Scientist: The target is a bacterial DUF5615 domain-containing protein: MKILLDMNLSPSWVSTLRDGGHQATHWSSVGDASAPDTEIMQWARDHEHVVFTHDLDYGALLYATNASAPSVIQIRGEELRPQFIGDLVMSAIRKASVDLLAGALVTIDPHKMRISTLPLGRKG

The starting design is an antibody Fv: VH: EVQLVQSGAEVKKPGSSVKVSCKASGGTFSRYAFSWVRQAPGQGLEWMGVIIPIAGKTDYAQKFQGRVTITADESTSTAYMELSSLRSEDTAVYYCARALDPLEPDTILYWGQGTLVTVSS VL: NFMLTQPHSVSESPGKTVTISCTRSSGSIGSDYVQWYQQRPGSAPTTVIYRDDERMSGVPDRFSGSIDSSSNSASLTISGLKTEDEADYYCQSSEFSKGIIVFGGGTKLTVL

The two are predicted to dock like this:
Amino acid sequence: MKILLDMNLSPSWVSTLRDGGHQATHWSSVGDASAPDTEIMQWARDHEHVVFTHDLDYGALLYATNASAPSVIQIRGEELRPQFIGDLVMSAIRKASVDLLAGALVTIDPHKMRISTLPLGRKG
Amino acid sequence: EVQLVQSGAEVKKPGSSVKVSCKASGGTFSRYAFSWVRQAPGQGLEWMGVIIPIAGKTDYAQKFQGRVTITADESTSTAYMELSSLRSEDTAVYYCARALDPLEPDTILYWGQGTLVTVSS
Amino acid sequence: NFMLTQPHSVSESPGKTVTISCTRSSGSIGSDYVQWYQQRPGSAPTTVIYRDDERMSGVPDRFSGSIDSSSNSASLTISGLKTEDEADYYCQSSEFSKGIIVFGGGTKLTVL
């Protein structure tokens, strides 16, 4: 799976995700560190990447734009380091892989994983 | 600091409608979900519905579908609940409540002070 | 839709521990978060526990929440009971994918 990490997650995630068999790119190697979230999301759409983030703004943008892409993996919680939550994240990606490829918001915390099909803004 | 301030108590006749307001402060109004929950005298909490203003998304409890309308005004940071075709059993305290954050509309955290609506002839 | 069933009332002496149960009728209790609210007479509800076991700011650490998958239930435990803990307590959960929110019937806690 092609995964784009935003600026709010450590670049050390890149090696962790690659060891798990994914293509991973950190935004710091792609564009301006001060780029707006809309630019990052557009790049992810254009390059068929799933956004991996801790920032609530990506979820809010998916709601506001009613977008079908990109898919977003949202980590919730205080611990963000790969050595502590790496296995949890890898397990969640495997379980949600079909949904993430089709368009989804996947929220991960130590107790639960939630999957919301994109677009978020309408049920019918 | 999150605060939810509701409109004052109302006395209504059967068959009329009531519209209760809930002005929110603390955080970006449009991004949070707002639920309405009522409590009849001596009874428990009963969920009526929810709005996510930024998405324009509403969900209503089946019991209230067709009688309740939940709306929001981003310019005044105010959520509204309107209940039509009022009956005496609609006498209750009506609460607005705000969710934890935009991603968890179902995690209700902050409560308004409540609005008593009395339906009597 | 599912129901959340709570005991109608519980009572216990000051300084003791009480546990209030919240049993989900269908679907797993572990699929969605459980919240707990306290409501004193004449007052609005206030949140004491959210996301199963997180205490709201200002809530004493003698309040705790837990999940028991084997009984399909959540629990609110209050240790070191004080007379000020006398209130109604409600659990709340959801079916997140369907946008459904459900409250338990409530439990009256009496401290004698």

How does it sit?

Colleague: Every structure and outcome here is a model prediction, not an experimental result. Numbering runs sequentially along each chain; HC and LC mark the binder's heavy and light chains, and unprefixed residues are the target's.

HC I52, I54 and A55 rest against helical Y63 and A64, and HC L103 against L56, G59 and Q74. Much of the rest is charge pairing, with binder acids facing R76, K112 and R114.

Scientist: LC D32 forms a salt bridge with R114. Claim: LC D32W makes a better binder. Agree or disagree?

Colleague: Disagree; it's predicted to bind worse. Its placement is uncertain, but tryptophan cannot replace the charge, which probably matters.

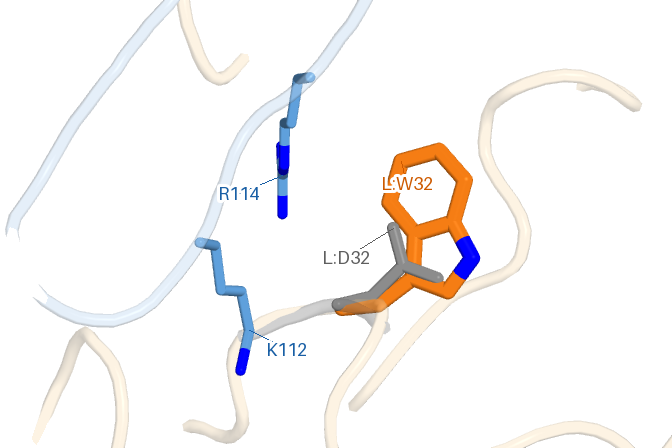
LC D32W overlaid on the parent pose near K112 and R114, with the old side chain gray, the new orange and target residues blue. Dashes in these pictures mark polar contacts in a single prediction; the description keeps to bonds found in a majority of the models.

Scientist: LC Y33 hydrogen-bonds to D109 and touches K112 and R114, LC D52 pairs with K112, and LC F96 lies against R114. How would you describe the impact of LC Y33R, D52N and F96Y together?

Colleague: Negative, the predictions say. No reliable pose emerges. Adding a positive charge and removing an acid beside basic target residues may hurt.

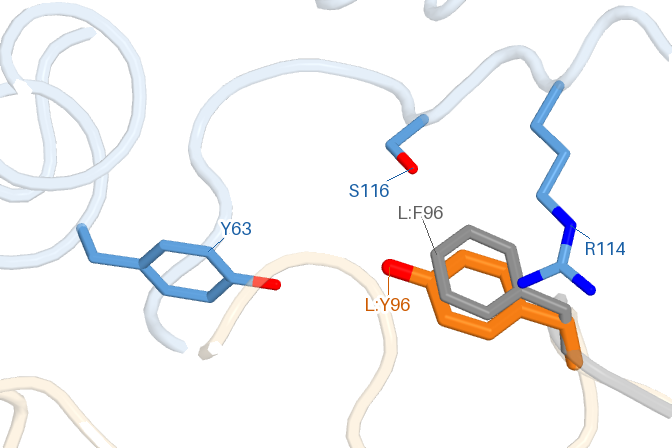
LC F96Y overlaid on the parent pose, with Y63, R114 and S116.

Scientist: LC R51 pairs with D109 but sits near positive R76. With LC R51Y, would the complex be more or less stable?

Colleague: Less stable, as modelled. The geometry is unresolved; perhaps losing the salt bridge outweighs relieving the repulsion.

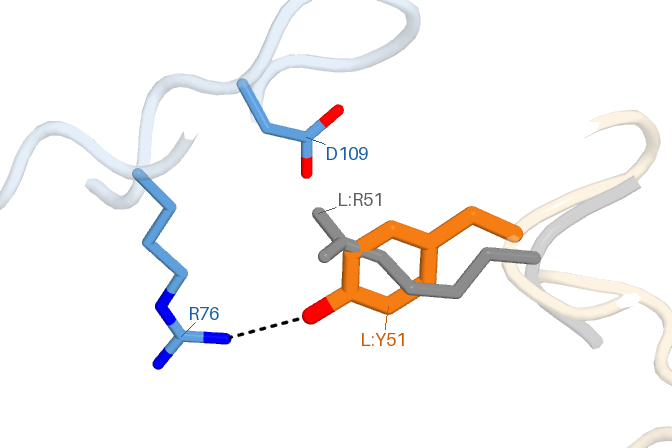
LC R51Y with R76 and D109.

Scientist: HC R31 pairs with D57 and touches A60. Is HC R31K something I'd regret ordering?

Colleague: No, predicted binding improves, and this becomes the parent sequence. Lysine keeps both contacts, while HC E104 and LC Y33 lose some packing, so the contacts don't explain the gain.

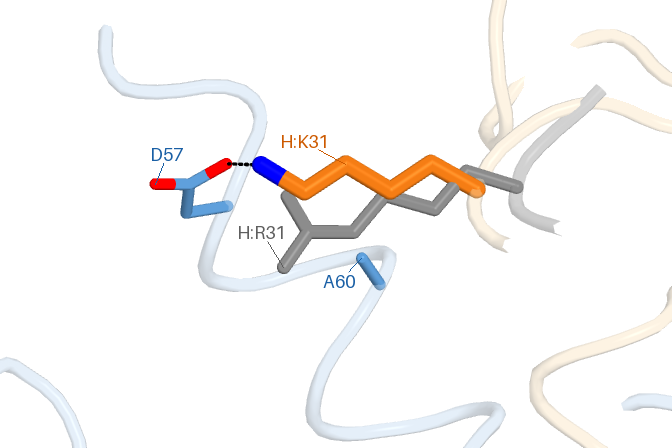
HC R31K with D57 and A60.

Scientist: LC F96 rests on R114. Claim: LC F96D binds better than the parent sequence. Agree?

Colleague: Disagree; it's predicted to bind far worse. There's no dependable structure, but this position may need a ring against the arginine more than an opposite charge.

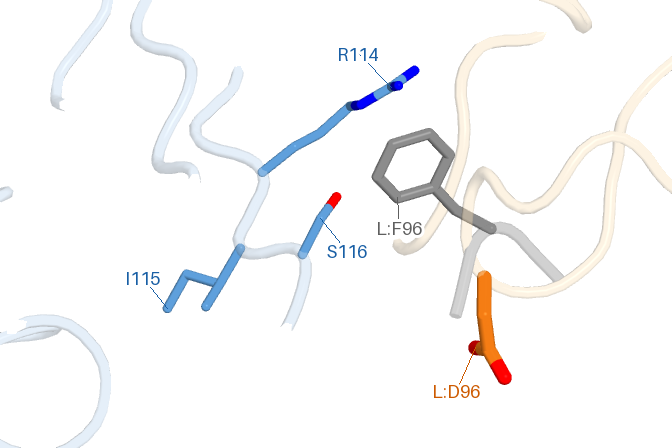
LC F96D with R114, I115 and S116.

Scientist: HC L100 grazes R76, HC E104 pairs with it, and LC S94 grazes R114. What's the impact of HC L100V, HC E104R and LC S94R?

Colleague: Strongly negative, by prediction. New contacts are unclear. Both added arginines could repel target arginines, though the step isolates neither.

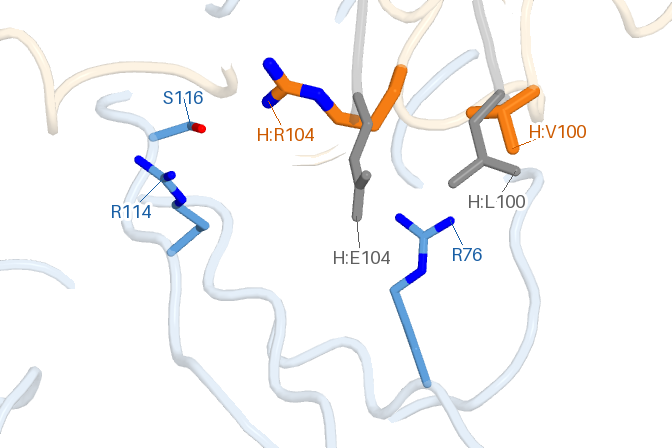
HC E104R and L100V with R76, R114 and S116.

Scientist: In this parent, LC D32 has a backbone hydrogen bond to K112 besides its R114 salt bridge. Would LC D32S make the complex more or less stable?

Colleague: Much less stable, as computed, with no settled pose. Small serine and bulky tryptophan both fall short, suggesting that the missing charge matters more than size.

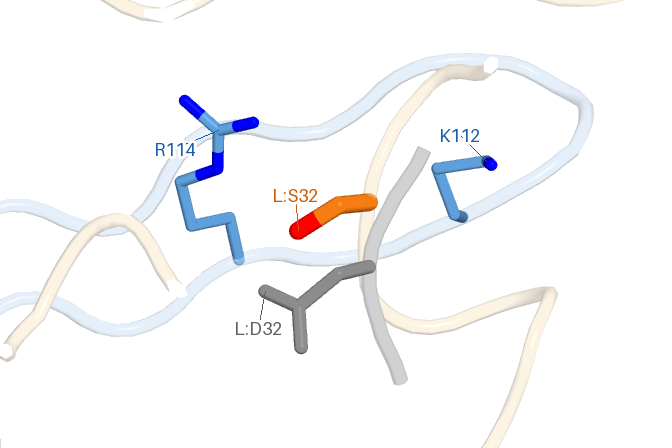
LC D32S with K112 and R114.

Scientist: HC L103 nestles against L56, G59, Q74 and L105. LC G30's backbone bonds to K112, and LC Y33 meets D109, K112 and R114. Would I regret HC L103F with LC G30K and Y33W?

Colleague: Probably; expected binding gets far worse. The variant can't be placed reliably. All three side chains grow, so crowding is plausible, as is repulsion from K112.

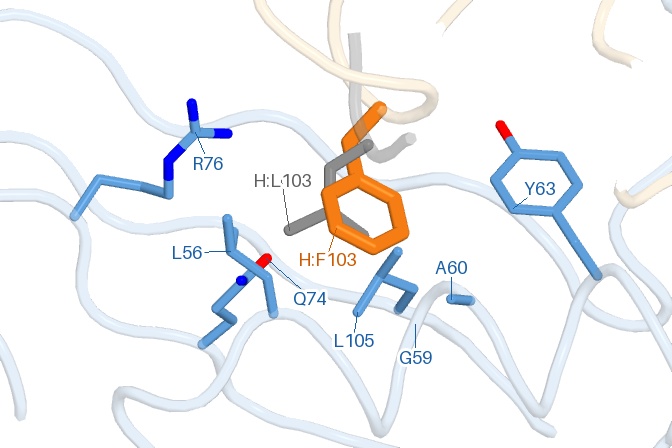
HC L103F with L56, G59, Q74 and L105.

Scientist: HC D106 and LC D32 pair with R114, while LC R51 pairs with D109 and touches R76. Claim: HC D106A with LC D32N and R51K beats the parent sequence.

Colleague: Disagree; predicted binding is far worse. The arrangement is uncertain, but R114 loses both acidic partners, a likely cause.

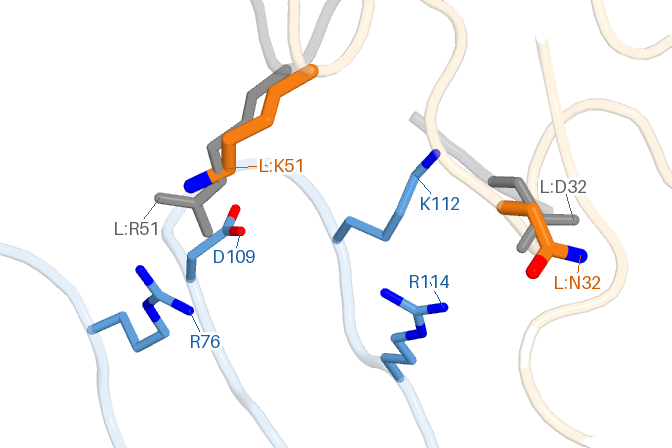
LC R51K and D32N with R76, D109, K112 and R114.

Scientist: HC T58 has no consistent target contact. How would you describe the impact of HC T58Q?

Colleague: Negligible, as predicted, so it isn't kept. Glutamine just brushes G124. HC I54 gains contact with A60, and HC D59 and LC K98 with R122, apparently to little effect.

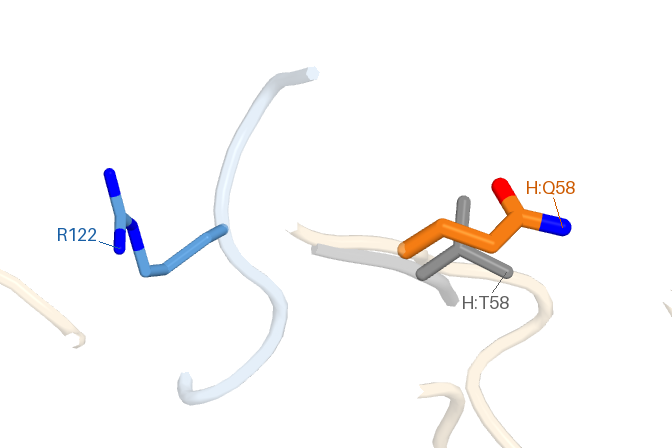
HC T58Q with R122.

Scientist: HC E104 forms a salt bridge with R76. If HC E104W went in, would the complex be more or less stable?

Colleague: Less stable, in the model. Tryptophan lies against R76, D109 and R114, and some packing appears elsewhere, but HC L103 leaves L56 and Q74, and HC K31 leaves A60. The added surface seemingly can't repay those losses and the missing charge.

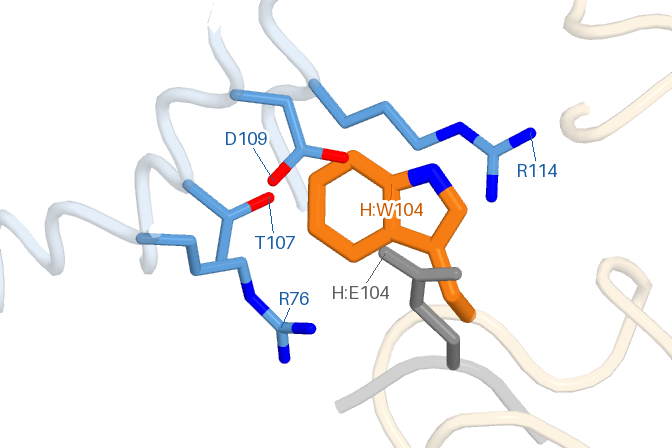
HC E104W with R76, T107, D109 and R114.

Scientist: HC D59 has no lasting contact, HC D101 touches L56 and pairs with R76, and LC G99 skims K123. Would I regret ordering HC D59W, HC D101Q and LC G99D?

Colleague: Probably; computed binding is far worse. Without a trustworthy pose, I can only suspect the loss of an acid at R76; the other substitutions could contribute.

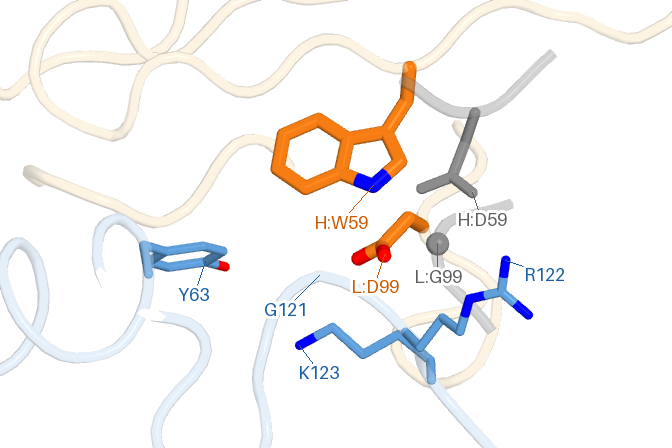
HC D59W and LC G99D with Y63, G121, R122 and K123.

Scientist: HC P102 touches A60. Claim: HC P102F is a better binder than the parent sequence. Agree or disagree?

Colleague: Agree; it's predicted to bind far better and becomes the parent sequence. The ring spreads over L56, G59, A60 and Y63. Glycine and alanine probably leave a shallow hollow on the helix where it can bury nonpolar surface. Other contacts shift, and the gain comes despite LC R51 losing its D109 salt bridge.

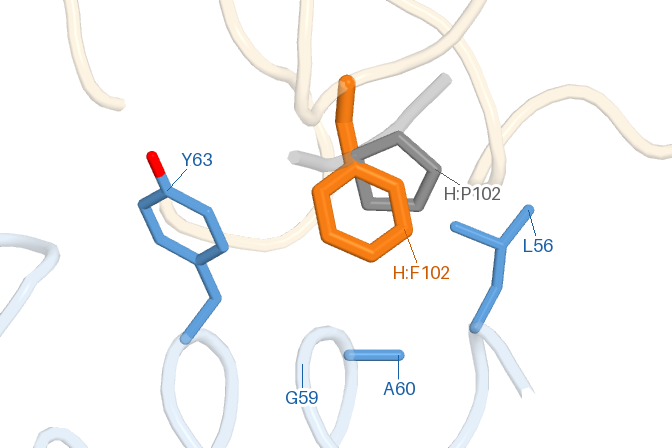
HC P102F with L56, G59, A60 and Y63.

Scientist: HC F102 covers that patch, HC L103 touches L56, Q74 and R76, and HC E104 pairs with R76. What's the impact of HC F102N, L103S and E104W?

Colleague: Strongly negative, the model says. Asparagine keeps only Y63, serine hydrogen-bonds to T107 and, through backbone, R114, and tryptophan meets T107, D109, K112 and R114. The loop appears to give up most of its hydrophobic hold on the helix.

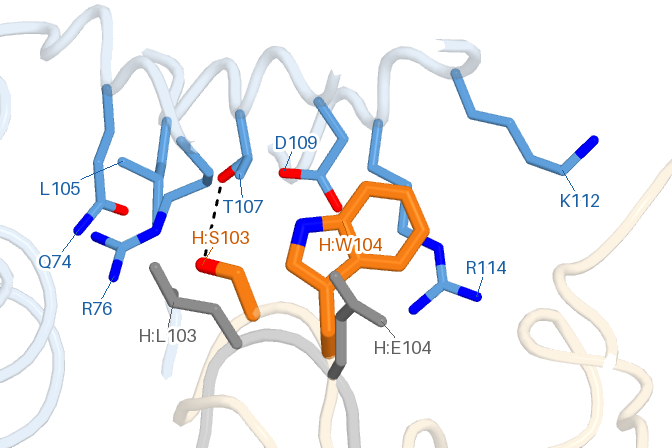
HC L103S and E104W with Q74, R76, T107, D109, K112 and R114.

Scientist: HC F102 and E104 start from those same contacts, and LC Y33 touches D109, H111 and K112. More or less stable with HC F102M, HC E104Q and LC Y33D?

Colleague: Less stable, by prediction. Methionine covers the same patch and adds a backbone hydrogen bond to Y63, glutamine touches R76 without a salt bridge, and aspartate pairs with K112. Losing either ring or the glutamate's charge could be responsible.

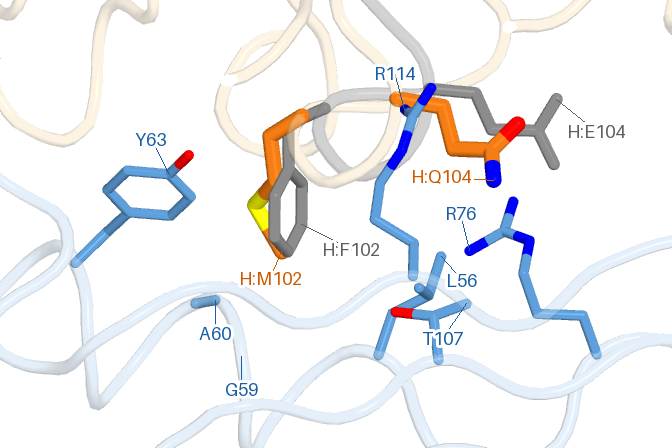
HC F102M and E104Q with L56, G59, A60, Y63 and R76.

Scientist: In this parent, HC S30 and K31 make no persistent contact, and HC L100 grazes R76. Would I regret HC S30N, K31R and L100V?

Colleague: No, predicted binding improves, and all three carry forward. Arginine restores the D57 salt bridge, asparagine stays free, and valine still grazes R76. The bridge may explain it, but nothing isolates it, and lysine comes out ahead earlier, so the preference may depend on context.

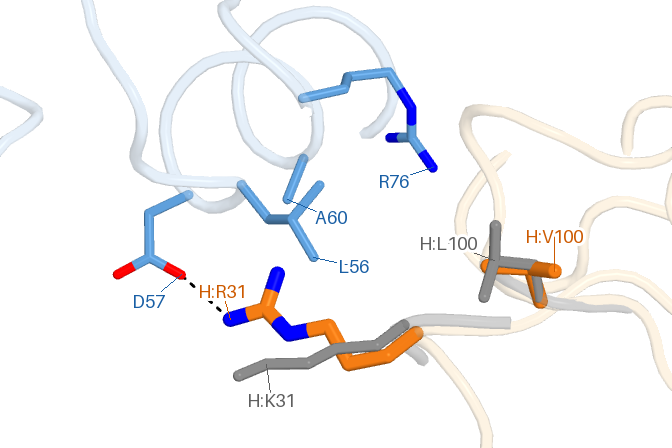
HC K31R and L100V with L56, D57, A60 and R76.

Scientist: Which design is best overall?

Colleague: That one, predicted to bind far better than the start and with a confidently modelled interface. Its net substitutions are HC S30N, L100V and P102F: VH: EVQLVQSGAEVKKPGSSVKVSCKASGGTFNRYAFSWVRQAPGQGLEWMGVIIPIAGKTDYAQKFQGRVTITADESTSTAYMELSSLRSEDTAVYYCARAVDFLEPDTILYWGQGTLVTVSS VL: NFMLTQPHSVSESPGKTVTISCTRSSGSIGSDYVQWYQQRPGSAPTTVIYRDDERMSGVPDRFSGSIDSSSNSASLTISGLKTEDEADYYCQSSEFSKGIIVFGGGTKLTVL

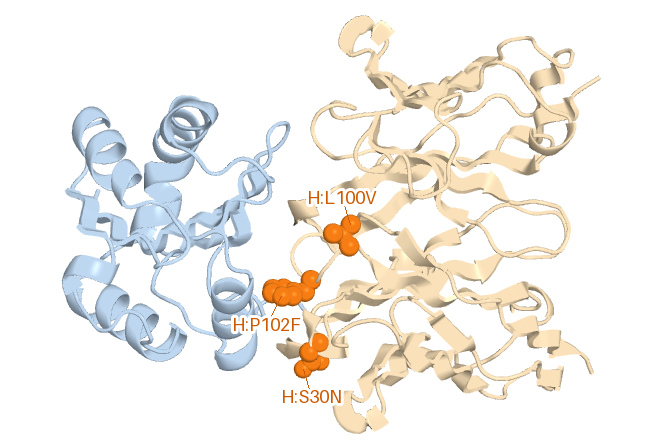
The final complex, target pale blue and binder pale orange, with side chains that differ from the start as orange spheres.

Scientist: So what does this target want?

Colleague: The predictions favor nonpolar cover for the helix from L56 to A64. Phenylalanine at HC 102 has the clearest support, with HC L103, I52, I54 and A55 completing the patch.

They also favor acids facing the target's basic residues: HC D101 and E104 at R76, HC D106 and LC D32 at R114, and LC D52 at K112. Of these, only HC E104 and LC D32 are backed by single substitutions. Keep the rings of LC F96 against R114 and LC Y33 against K112, arginine at LC 51, and a basic residue at HC 31 near D57.

Avoid neutralizing those acids, adding positive charge beside the target's arginines, or trading hydrophobic anchors for small polar residues. Extra contacts alone don't ensure better predicted binding.